# Changing a minibinder against a DUF4468 domain-containing protein

The target is a DUF4468 domain-containing protein from Bacteroidales.

Target sequence: MRKIQFLLATWMFAIVTCGAMPAYAQAQAQTQVPTKAQTKAAEKAGKARAKALKKEGWMTDSAEPLEIIIMHHLLKTDNYGGTGEEYVGNAQAVKNITLGGRMARSDARTQYADMNKAIVKGRINDSSKSISDEQAEAFVATYETMVMQEFDGDLRQSYTIYRPMKDGKYEVRVYFWLDADRASQARIKALQHAAAEAKLSQEVADSMSKFIKDGFKKETPAN

Starting binder: SDSPAEKRLKEIIKELMSKISSEKALRLLESAKIDALAIIRAGGSLDEGVKYFRDIFEQLASQ

Predicted starting complex, target first:
């Protein structure tokens, strides 16, 4: 499987103004039609992933073949010409697949928030003698919470797999995709909100917002 | 502003979460709260929102 590491973060600075978001998002979606080569690569990767998952005992609740579901998911991601990032959530020892899917969504969101927390914690600790330790801790904690809240509407479920565990319970895994432009918009909004709550200056908030936009453009999926 | 159903759901969630000491479980429940509230905002009933959250709560509490 080949993965394209670049994100289109340049979209994000224009999206902070939420009122135009639906129309802007629609226009952006139309620019990401996969080539025949990208489609063939996604088909090959989908077959390979499906084979590996079936060998490990995973099943799907869809009528479509697993390899086709995976191919459609991959085509939405940046490795195959899409604009999305893949996220995976897990739930173990769940009593049924529907509940497992809900818990897996929560798991994916919290993993995303943890990644975002680590990134801003590293930057705020490096960046300024003008903020106190208490302000930095409050900012980081609030940002993590806000990222979960601002992210909510954009995490899209692609497919669910499950396998039995002991005692009639299941392991459930859900694959999601998240549009990179919407994710960047949500991070910037969350950061500005958290900075205001922590009483950081607007100059610090803007500097952190620029860092997040630039940083997630480069290596956000590689954390 | 919150509807009456949203306010009641938040009260129920606060009470349930007060019974959990695991930081990991509380973080998963913060995420579940977002989805439960979204059900109400999309036109779901209070009972649907409560059931969504409570099912996840009970699974986590049993682990």
């Amino acid at each position: 499987m080949r993965k394209i590491q670049f994100l289109l973060a340049t979209w994000m600075f224009a999206i902070v103004t939420c009122g135009a978001m639906p129309a802007y998002a629609q226009a952006q979606a139309q620019t990401q039609v996969p080539t025949k080569a990208q489609t063939k690569a996604a088909e090959k990767a989908g077959k390979a992933r499906a084979k590996a998952l079936k060998k490990e005992g995973w099943m799907t609740d869809s009528a479509e073949p697993l390899e086709i579901i995976i191919m459609h998911h991959l085509l939405k991601t940046d490795n195959y010409g899409g604009t999305g990032e893949e996220y995976v959530g897990n739930a173990q020892a769940v009593k049924n697949i529907t509940l497992g899917g809900r818990m897996a969504r929560s798991d994916a969101r919290t993993q995303y928030a943890d990644m975002n927390k680590a990134i801003v914690k590293g930057r705020i600790n490096d960046s300024s003698k003008s903020i106190s330790d208490e302000q930095a801790e409050a900012f980081v904690a609030t940002y993590e919470t806000m990222v979960m809240q601002e992210f909510d509407g954009d995490l899209r479920q692609s497919y669910t797999i499950y396998r039995p565990m002991k005692d009639g319970k299941y392991e459930v895994r859900v694959y999601f995709w998240l549009d990179a432009d919407r994710a960047s918009q949500a991070r910037i909004k969350a950061l500005q909100h958290a900075a205001a709550e922590a009483k950081l200056s607007q100059e610090v908030a803007d500097s952190m917002s620029k860092f997040i936009k630039d940083g997630f453009k480069k290596e956000t999926p590689a954390n | 502003s919150d509807s009456p159903a949203e306010k009641r759901l938040k009260e129920i969630i606060k009470e349930l979460m007060s019974k959990i000491s695991s930081e990991k479980a509380l973080r998963l429940l913060e995420s579940a709260k977002i989805d439960a509230l979204a059900i109400i905002r999309a036109g779901g009933s209070l009972d649907e929102g409560v059931k969504y959250f409570r099912d996840i709560f009970e699974q986590l509490a049993s682990q």

All structures and binding changes described here are computed predictions, not experimental observations.

## 1. Positions 31, 32 and 59

Changing the binder from S to H at position 31, A to H at position 32 and Q to I at position 59 is predicted to weaken binding greatly. In the starting design, our reference, S31 on helix 2 lies against target S106 and hydrogen-bonds to target R109, while A32 only grazes S106. On helix 3, Q59 hydrogen-bonds to the target backbone at A93 and rests on target V94, L99 and M103.

The mutant cannot be placed reliably. The histidines may crowd the target helix, and isoleucine has no side-chain hydrogen bond to offer, but these effects cannot be separated.

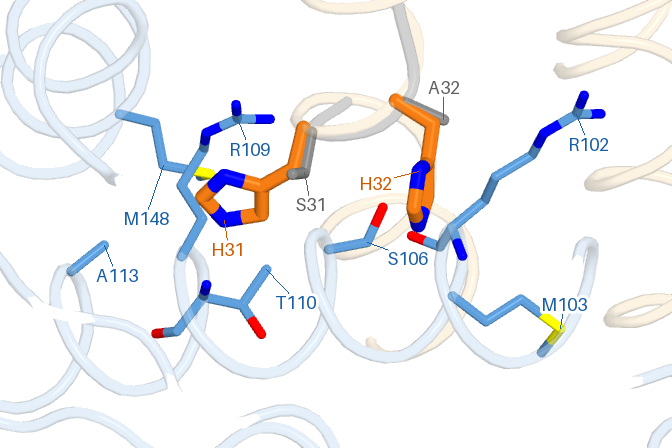
S to H at positions 31 and 32, overlaid on the reference pose, with old side chains gray, new ones orange and target residues, including S106 and R109, blue. These views use one predicted model apiece and draw its polar contacts as dashes; a bond that most other predictions lack is treated as absent in the text.

## 2. Position 34

With I to V at position 34, predicted affinity rises. This helix 2 isoleucine leans on target R109 and M148; valine, a carbon smaller, keeps only R109. The contacts do not explain why that should help. The mutant becomes the reference, carrying V34 forward.

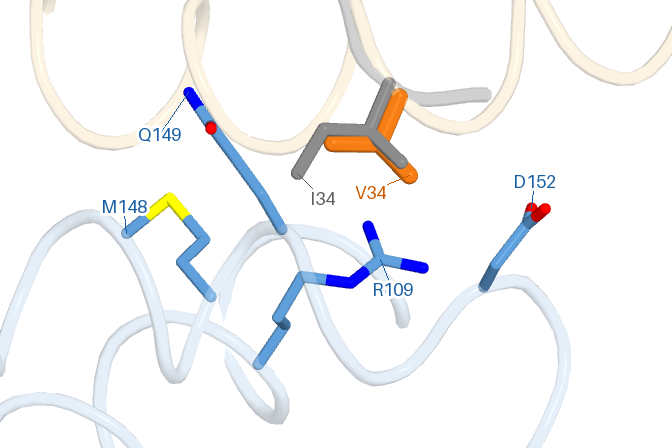
I to V at position 34, beside target R109, M148, Q149 and D152.

## 3. Position 56

The change from I to F at position 56 comes out far behind in the prediction. I56 sits on helix 3 against target R102 and M103, and with phenylalanine no dependable bound arrangement emerges. The larger ring may be hard to accommodate in this particular sequence, though there are no new contacts to test that idea against. The reference keeps I56.

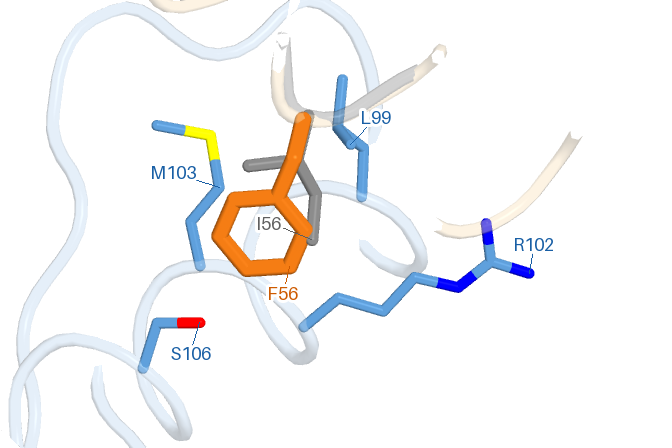
I to F at position 56, overlaid on the reference pose near target L99, R102, M103 and S106.

## 4. Position 28

L to H at position 28 is predicted to destabilize the complex severely. The helix 2 leucine covers target S106 and D107, whereas the mutant's position on the target is uncertain. Those partners are polar, but the fit probably depends on leucine's shape, which a flat, more polar imidazole would reproduce poorly. L28 stays.

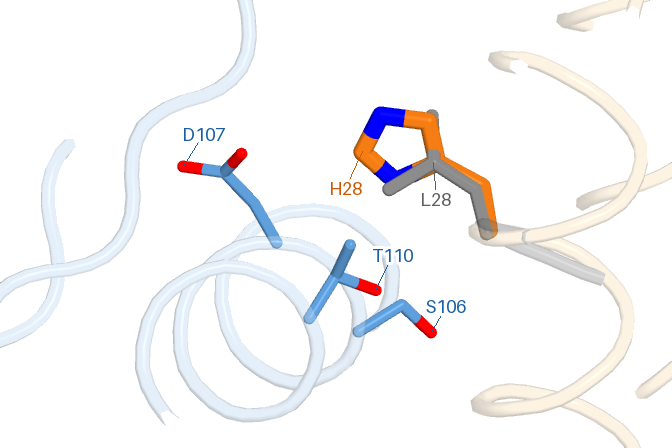
L to H at position 28, superimposed on the reference pose by target S106, D107 and T110.

## 5. Positions 27, 32 and 55

This mutant combines R to K at position 27, A to N at position 32 and D to L at position 55, and predicted affinity falls sharply. Binder R27 lies over target T110 and forms salt bridges with target D114 and E144. Binder D55 pairs with target R102, and A32 skims target S106.

No convincing complex is found. Lysine keeps the charge but lacks arginine's broad guanidinium group, leucine removes a charge, and asparagine adds bulk near the target. Any of these could contribute, and none is kept.

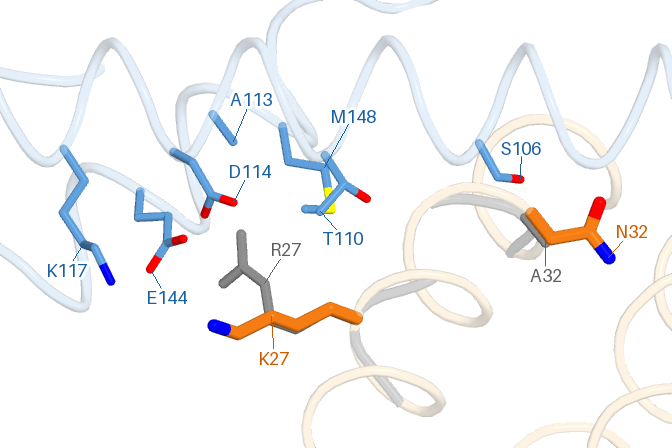
R to K at position 27 and A to N at position 32, overlaid on the reference pose near target S106, T110, D114 and E144.

## 6. Positions 27, 35 and 59

Together, R to S at position 27, D to Q at position 35 and Q to V at position 59 are predicted to weaken binding by a wide margin. Helix 2 of the reference matches the target's charges at separate spots: R27 meets target D114 and E144, and D35 meets target R105 and R109. The mutant neutralizes both binder residues and removes the amide that reaches the backbone of target A93. Those combined losses plausibly explain why it has no well-defined placement. The reference stands.

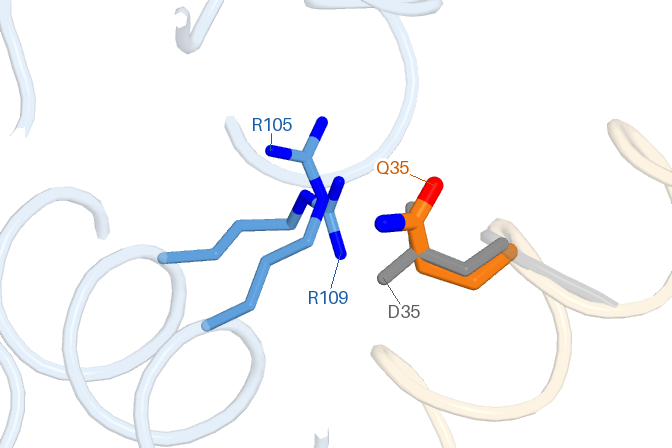
D to Q at position 35, laid over the reference pose with target R105 and R109.

## 7. Position 30

E to K at position 30 leaves predicted affinity essentially unchanged. The helix 2 glutamate only brushes target M148. Lysine settles against that methionine and hydrogen-bonds to target T145, while binder R27 gains a backbone hydrogen bond with target T110. The cost of ordering and desolvating a flexible lysine may offset these additions. The reference retains E30.

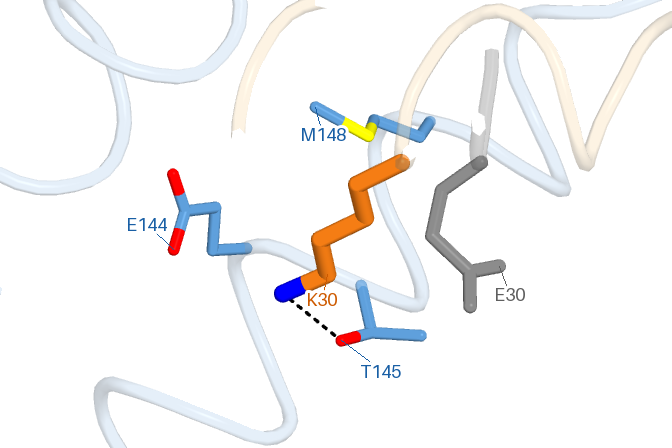
E to K at position 30, next to target E144, T145 and M148.

## 8. Positions 32, 52 and 56

A mutant with A to G at position 32, Y to V at position 52 and I to F at position 56 comes out far behind in the prediction. Binder Y52 and I56 both contact target R102 in the reference, and the mutant's docking is too uncertain to interpret. Valine offers that arginine much less surface than tyrosine does, and glycine may loosen helix 2. Since F56 alone already fares badly in this background, the cost of the other changes is unknown. All are dropped.

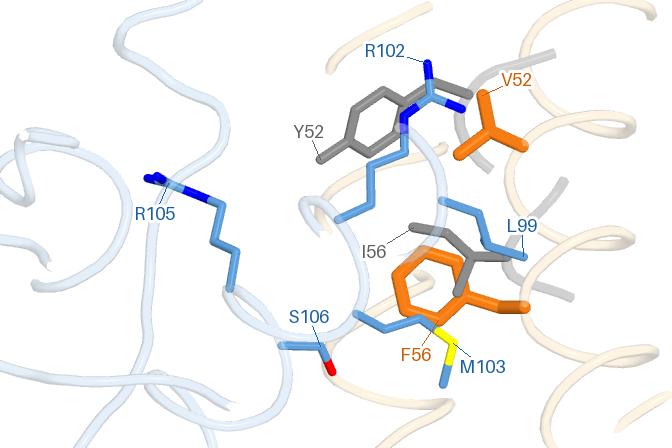
I to F at position 56 and Y to V at position 52, with target L99, R102, M103, R105 and S106.

## 9. Positions 52, 59 and 60

Changing Y to D at position 52, Q to E at position 59 and L to M at position 60 is predicted to destabilize the complex greatly. All lie on helix 3, where Y52 rests on target R102, and Q59 and L60 share target M103. The mutant finds no reliable binding mode, even with an acid introduced near the arginine. Losing the aromatic surface may matter, as may glutamate's inability to donate a hydrogen bond to the target backbone. The reference is unchanged.

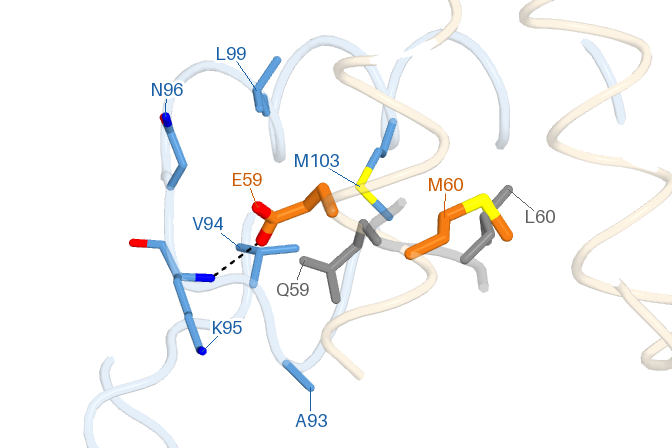
Q to E at position 59 and L to M at position 60, near target A93, V94, K95, L99 and M103.

## 10. Positions 23, 34 and 56

With E to K at position 23, V to I at position 34 and I to F at position 56, predicted affinity rises substantially. F56 keeps isoleucine's contacts with target R102 and M103 and extends to L99 and S106. The restored I34 reaches target M148 and Q149 as well as R109. Binder position 23 makes no lasting contact before or after.

Nearby, binder S31 trades a hydrogen bond to the backbone of target S106 for one to its side chain, Q59 gains one to the backbone of target K95, and D55 loses its salt bridge with target R102.

This sequence differs from mutant 3 only at positions 23 and 34, so the fate of F56 depends on one or both. Perhaps I34 helps seat the binder so that the ring fits, though an electrostatic effect of K23 is also possible. All three changes pass into the new reference.

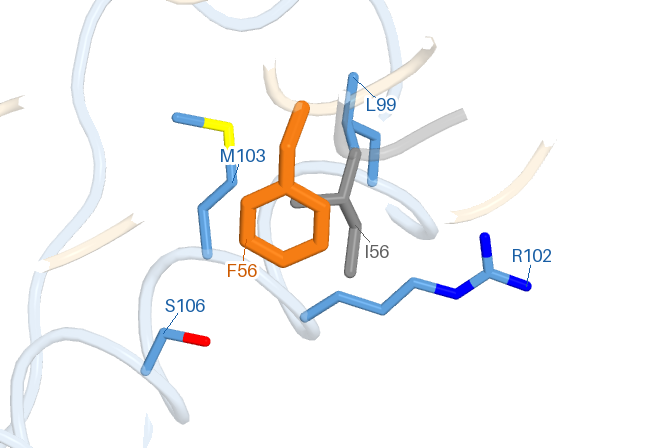
I to F at position 56, among target L99, R102, M103 and S106.

## 11. Positions 28, 31 and 35

L to Y at position 28, S to H at position 31 and D to Y at position 35 are together predicted to weaken binding drastically. These residues line the contact face of helix 2: L28 against target S106 and D107, S31 hydrogen-bonded to target S106 and R109, and D35 paired with target R105 and R109. No trustworthy pose remains. Rings along this face probably hold the helices apart, and tyrosine cannot replace the aspartate's charge. The mutant is set aside.

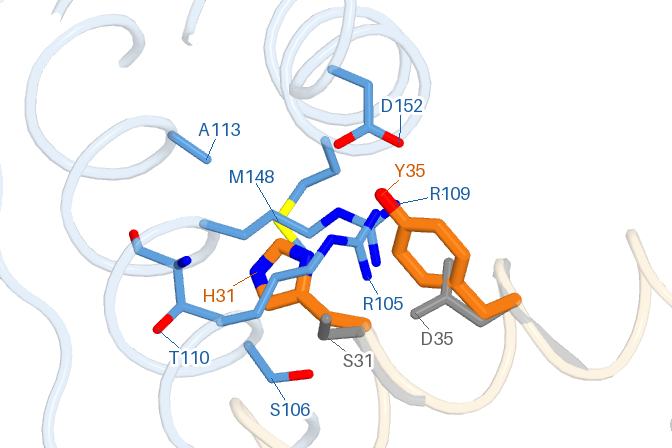
S to H at position 31 and D to Y at position 35, overlaid on the reference pose near target R105, S106 and R109.

## 12. Position 27

On changing R to Q at position 27, predicted affinity falls steeply. Arginine's salt bridges with target D114 and E144 give way to a hydrogen bond with D114 and contact with target T110. Binder K24 picks up a salt bridge with target D107, which does not make up the difference. This isolated change suggests that the acidic patch needs a positive charge as well as a hydrogen-bond donor. R27 is retained.

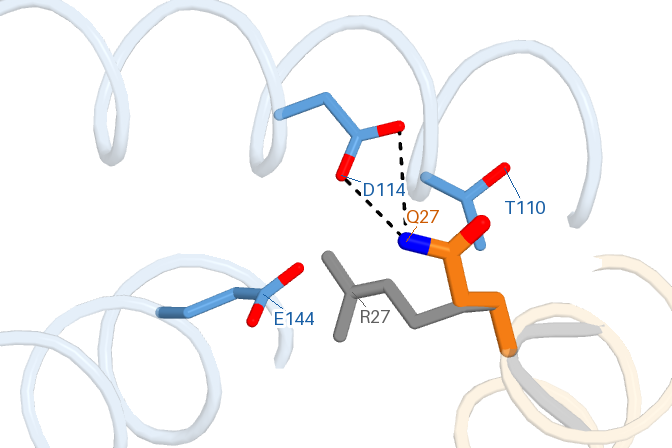
R to Q at position 27, with the reference binder laid onto the new pose by target T110, D114 and E144.

## 13. Position 63

Q to I at position 63 comes out far behind in the prediction. The binder's C-terminal glutamine hydrogen-bonds to the backbone of Q92 in a target strand, while isoleucine makes only glancing contact with target Q92 and A93. Binder F56 also loses touch with target L99. The terminal amide may therefore tether the end of helix 3 and steady the packing further in. Q63 remains.

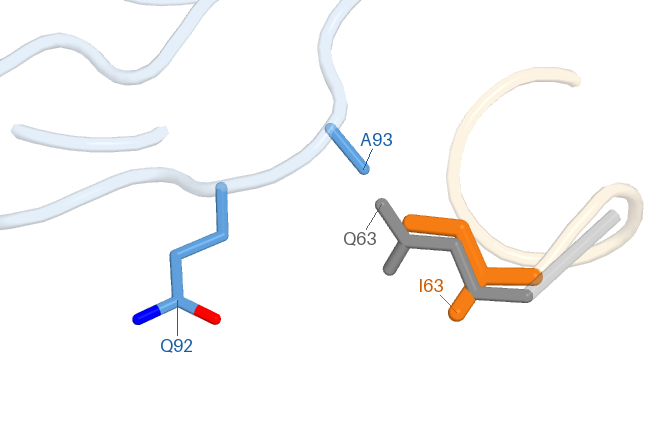
Q to I at position 63, beside target Q92 and A93.

## 14. Position 56

Changing F to I at position 56 is predicted to weaken binding. The ring spans target L99, R102, M103 and S106, whereas isoleucine holds only M103. This isolates one change from mutant 10: with K23 and I34 present, phenylalanine is the favored residue, probably because it covers more of the target helix. The reference keeps F56.

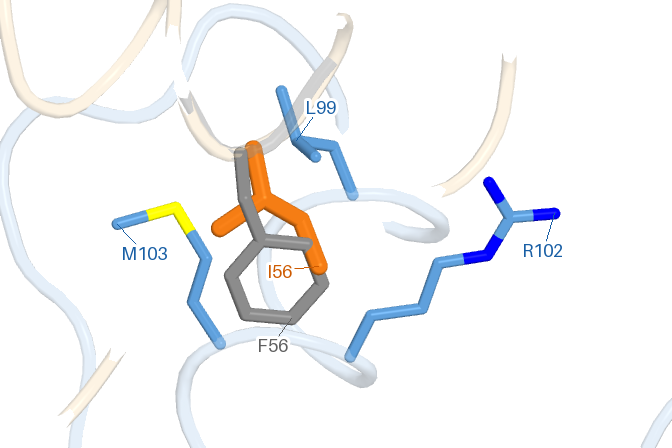
F to I at position 56, with the reference binder superimposed on the new pose near target L99, R102 and M103.

## 15. Position 60

L to N at position 60 is predicted to destabilize the complex strongly. Leucine joins binder F56 and Q59 around target M103, and the asparagine mutant cannot be docked with any certainty. A short polar amide is likely a poor partner for methionine, and it may also fray the end of helix 3. L60 stays.

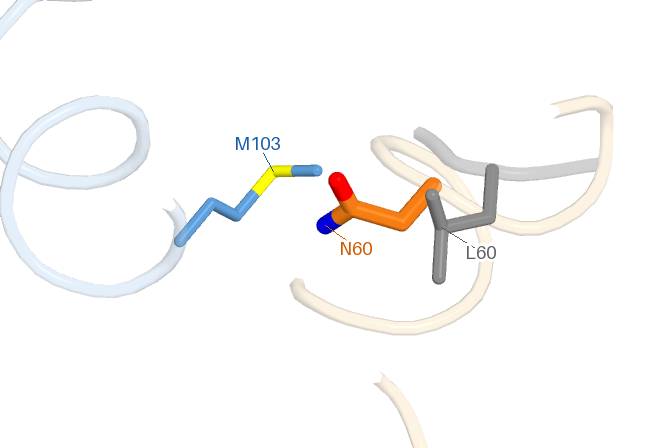
L to N at position 60, overlaid on the reference pose against target M103.

## 16. Position 31

With S to W at position 31, predicted affinity falls a long way. Tryptophan lies against target S106, R109 and M148 and hydrogen-bonds to target T110, but serine's hydrogen bonds to S106 and R109 disappear. The neighbors suffer too: binder I34 leaves target R109 and M148, and D35 loses its salt bridge with target R105. The indole appears to wedge helix 2 away from the target, so the change is not kept.

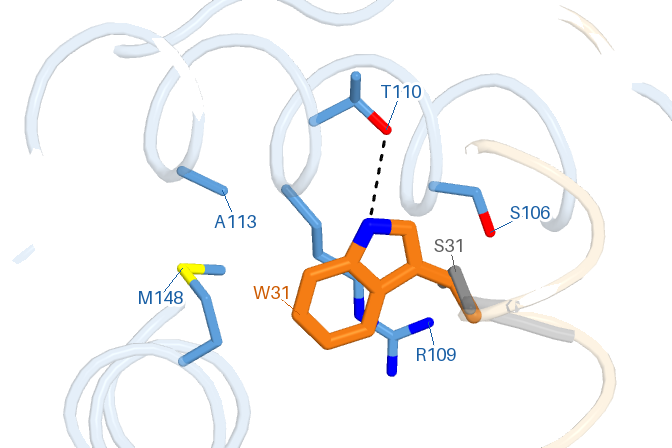
S to W at position 31, with the reference binder laid onto the new pose near target S106, R109, T110 and M148.

## What this target wants from a binder

The best design overall is mutant 10, which comes out far ahead of the start in the prediction. Its net changes are E to K at position 23 and I to F at position 56.

Final binder: SDSPAEKRLKEIIKELMSKISSKKALRLLESAKIDALAIIRAGGSLDEGVKYFRDFFEQLASQ

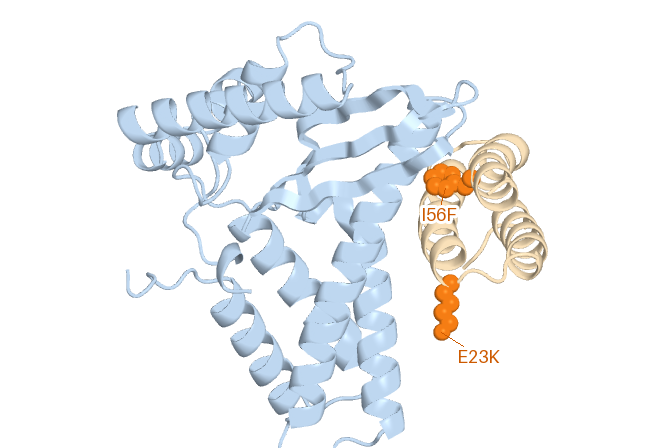
The whole final complex, with the target pale blue, the binder pale orange and the changed side chains, K23 and F56, as orange spheres.

On binder helix 2, the predictions favor complementary charges around a closely fitting center. Position 27 wants arginine facing target D114 and E144. Aspartate at 35 suits target R105 and R109, although it is only ever replaced alongside other residues. Between them, leucine at 28 and a small, hydrogen-bonding serine at 31 fit against target S106.

On helix 3, they favor nonpolar cover for the target helix from L99 to S106, supplied by F56 and L60, with Y52 alongside on target R102. Glutamines at 59 and 63 provide amides for the target backbone. The evidence for Y52 and Q59 comes only from combined changes. F56 is best kept together with K23 and I34: valine at 34 helps in the starting sequence, but F56 fares badly with E23 and V34.

The predictions argue against rings at binder positions 28 and 31, losing the charge at 27, a short polar residue at 60 and a hydrophobic replacement for the amide at 63. New contacts are not enough in themselves, since K30 adds them for no predicted gain and W31 adds them at its neighbors' expense.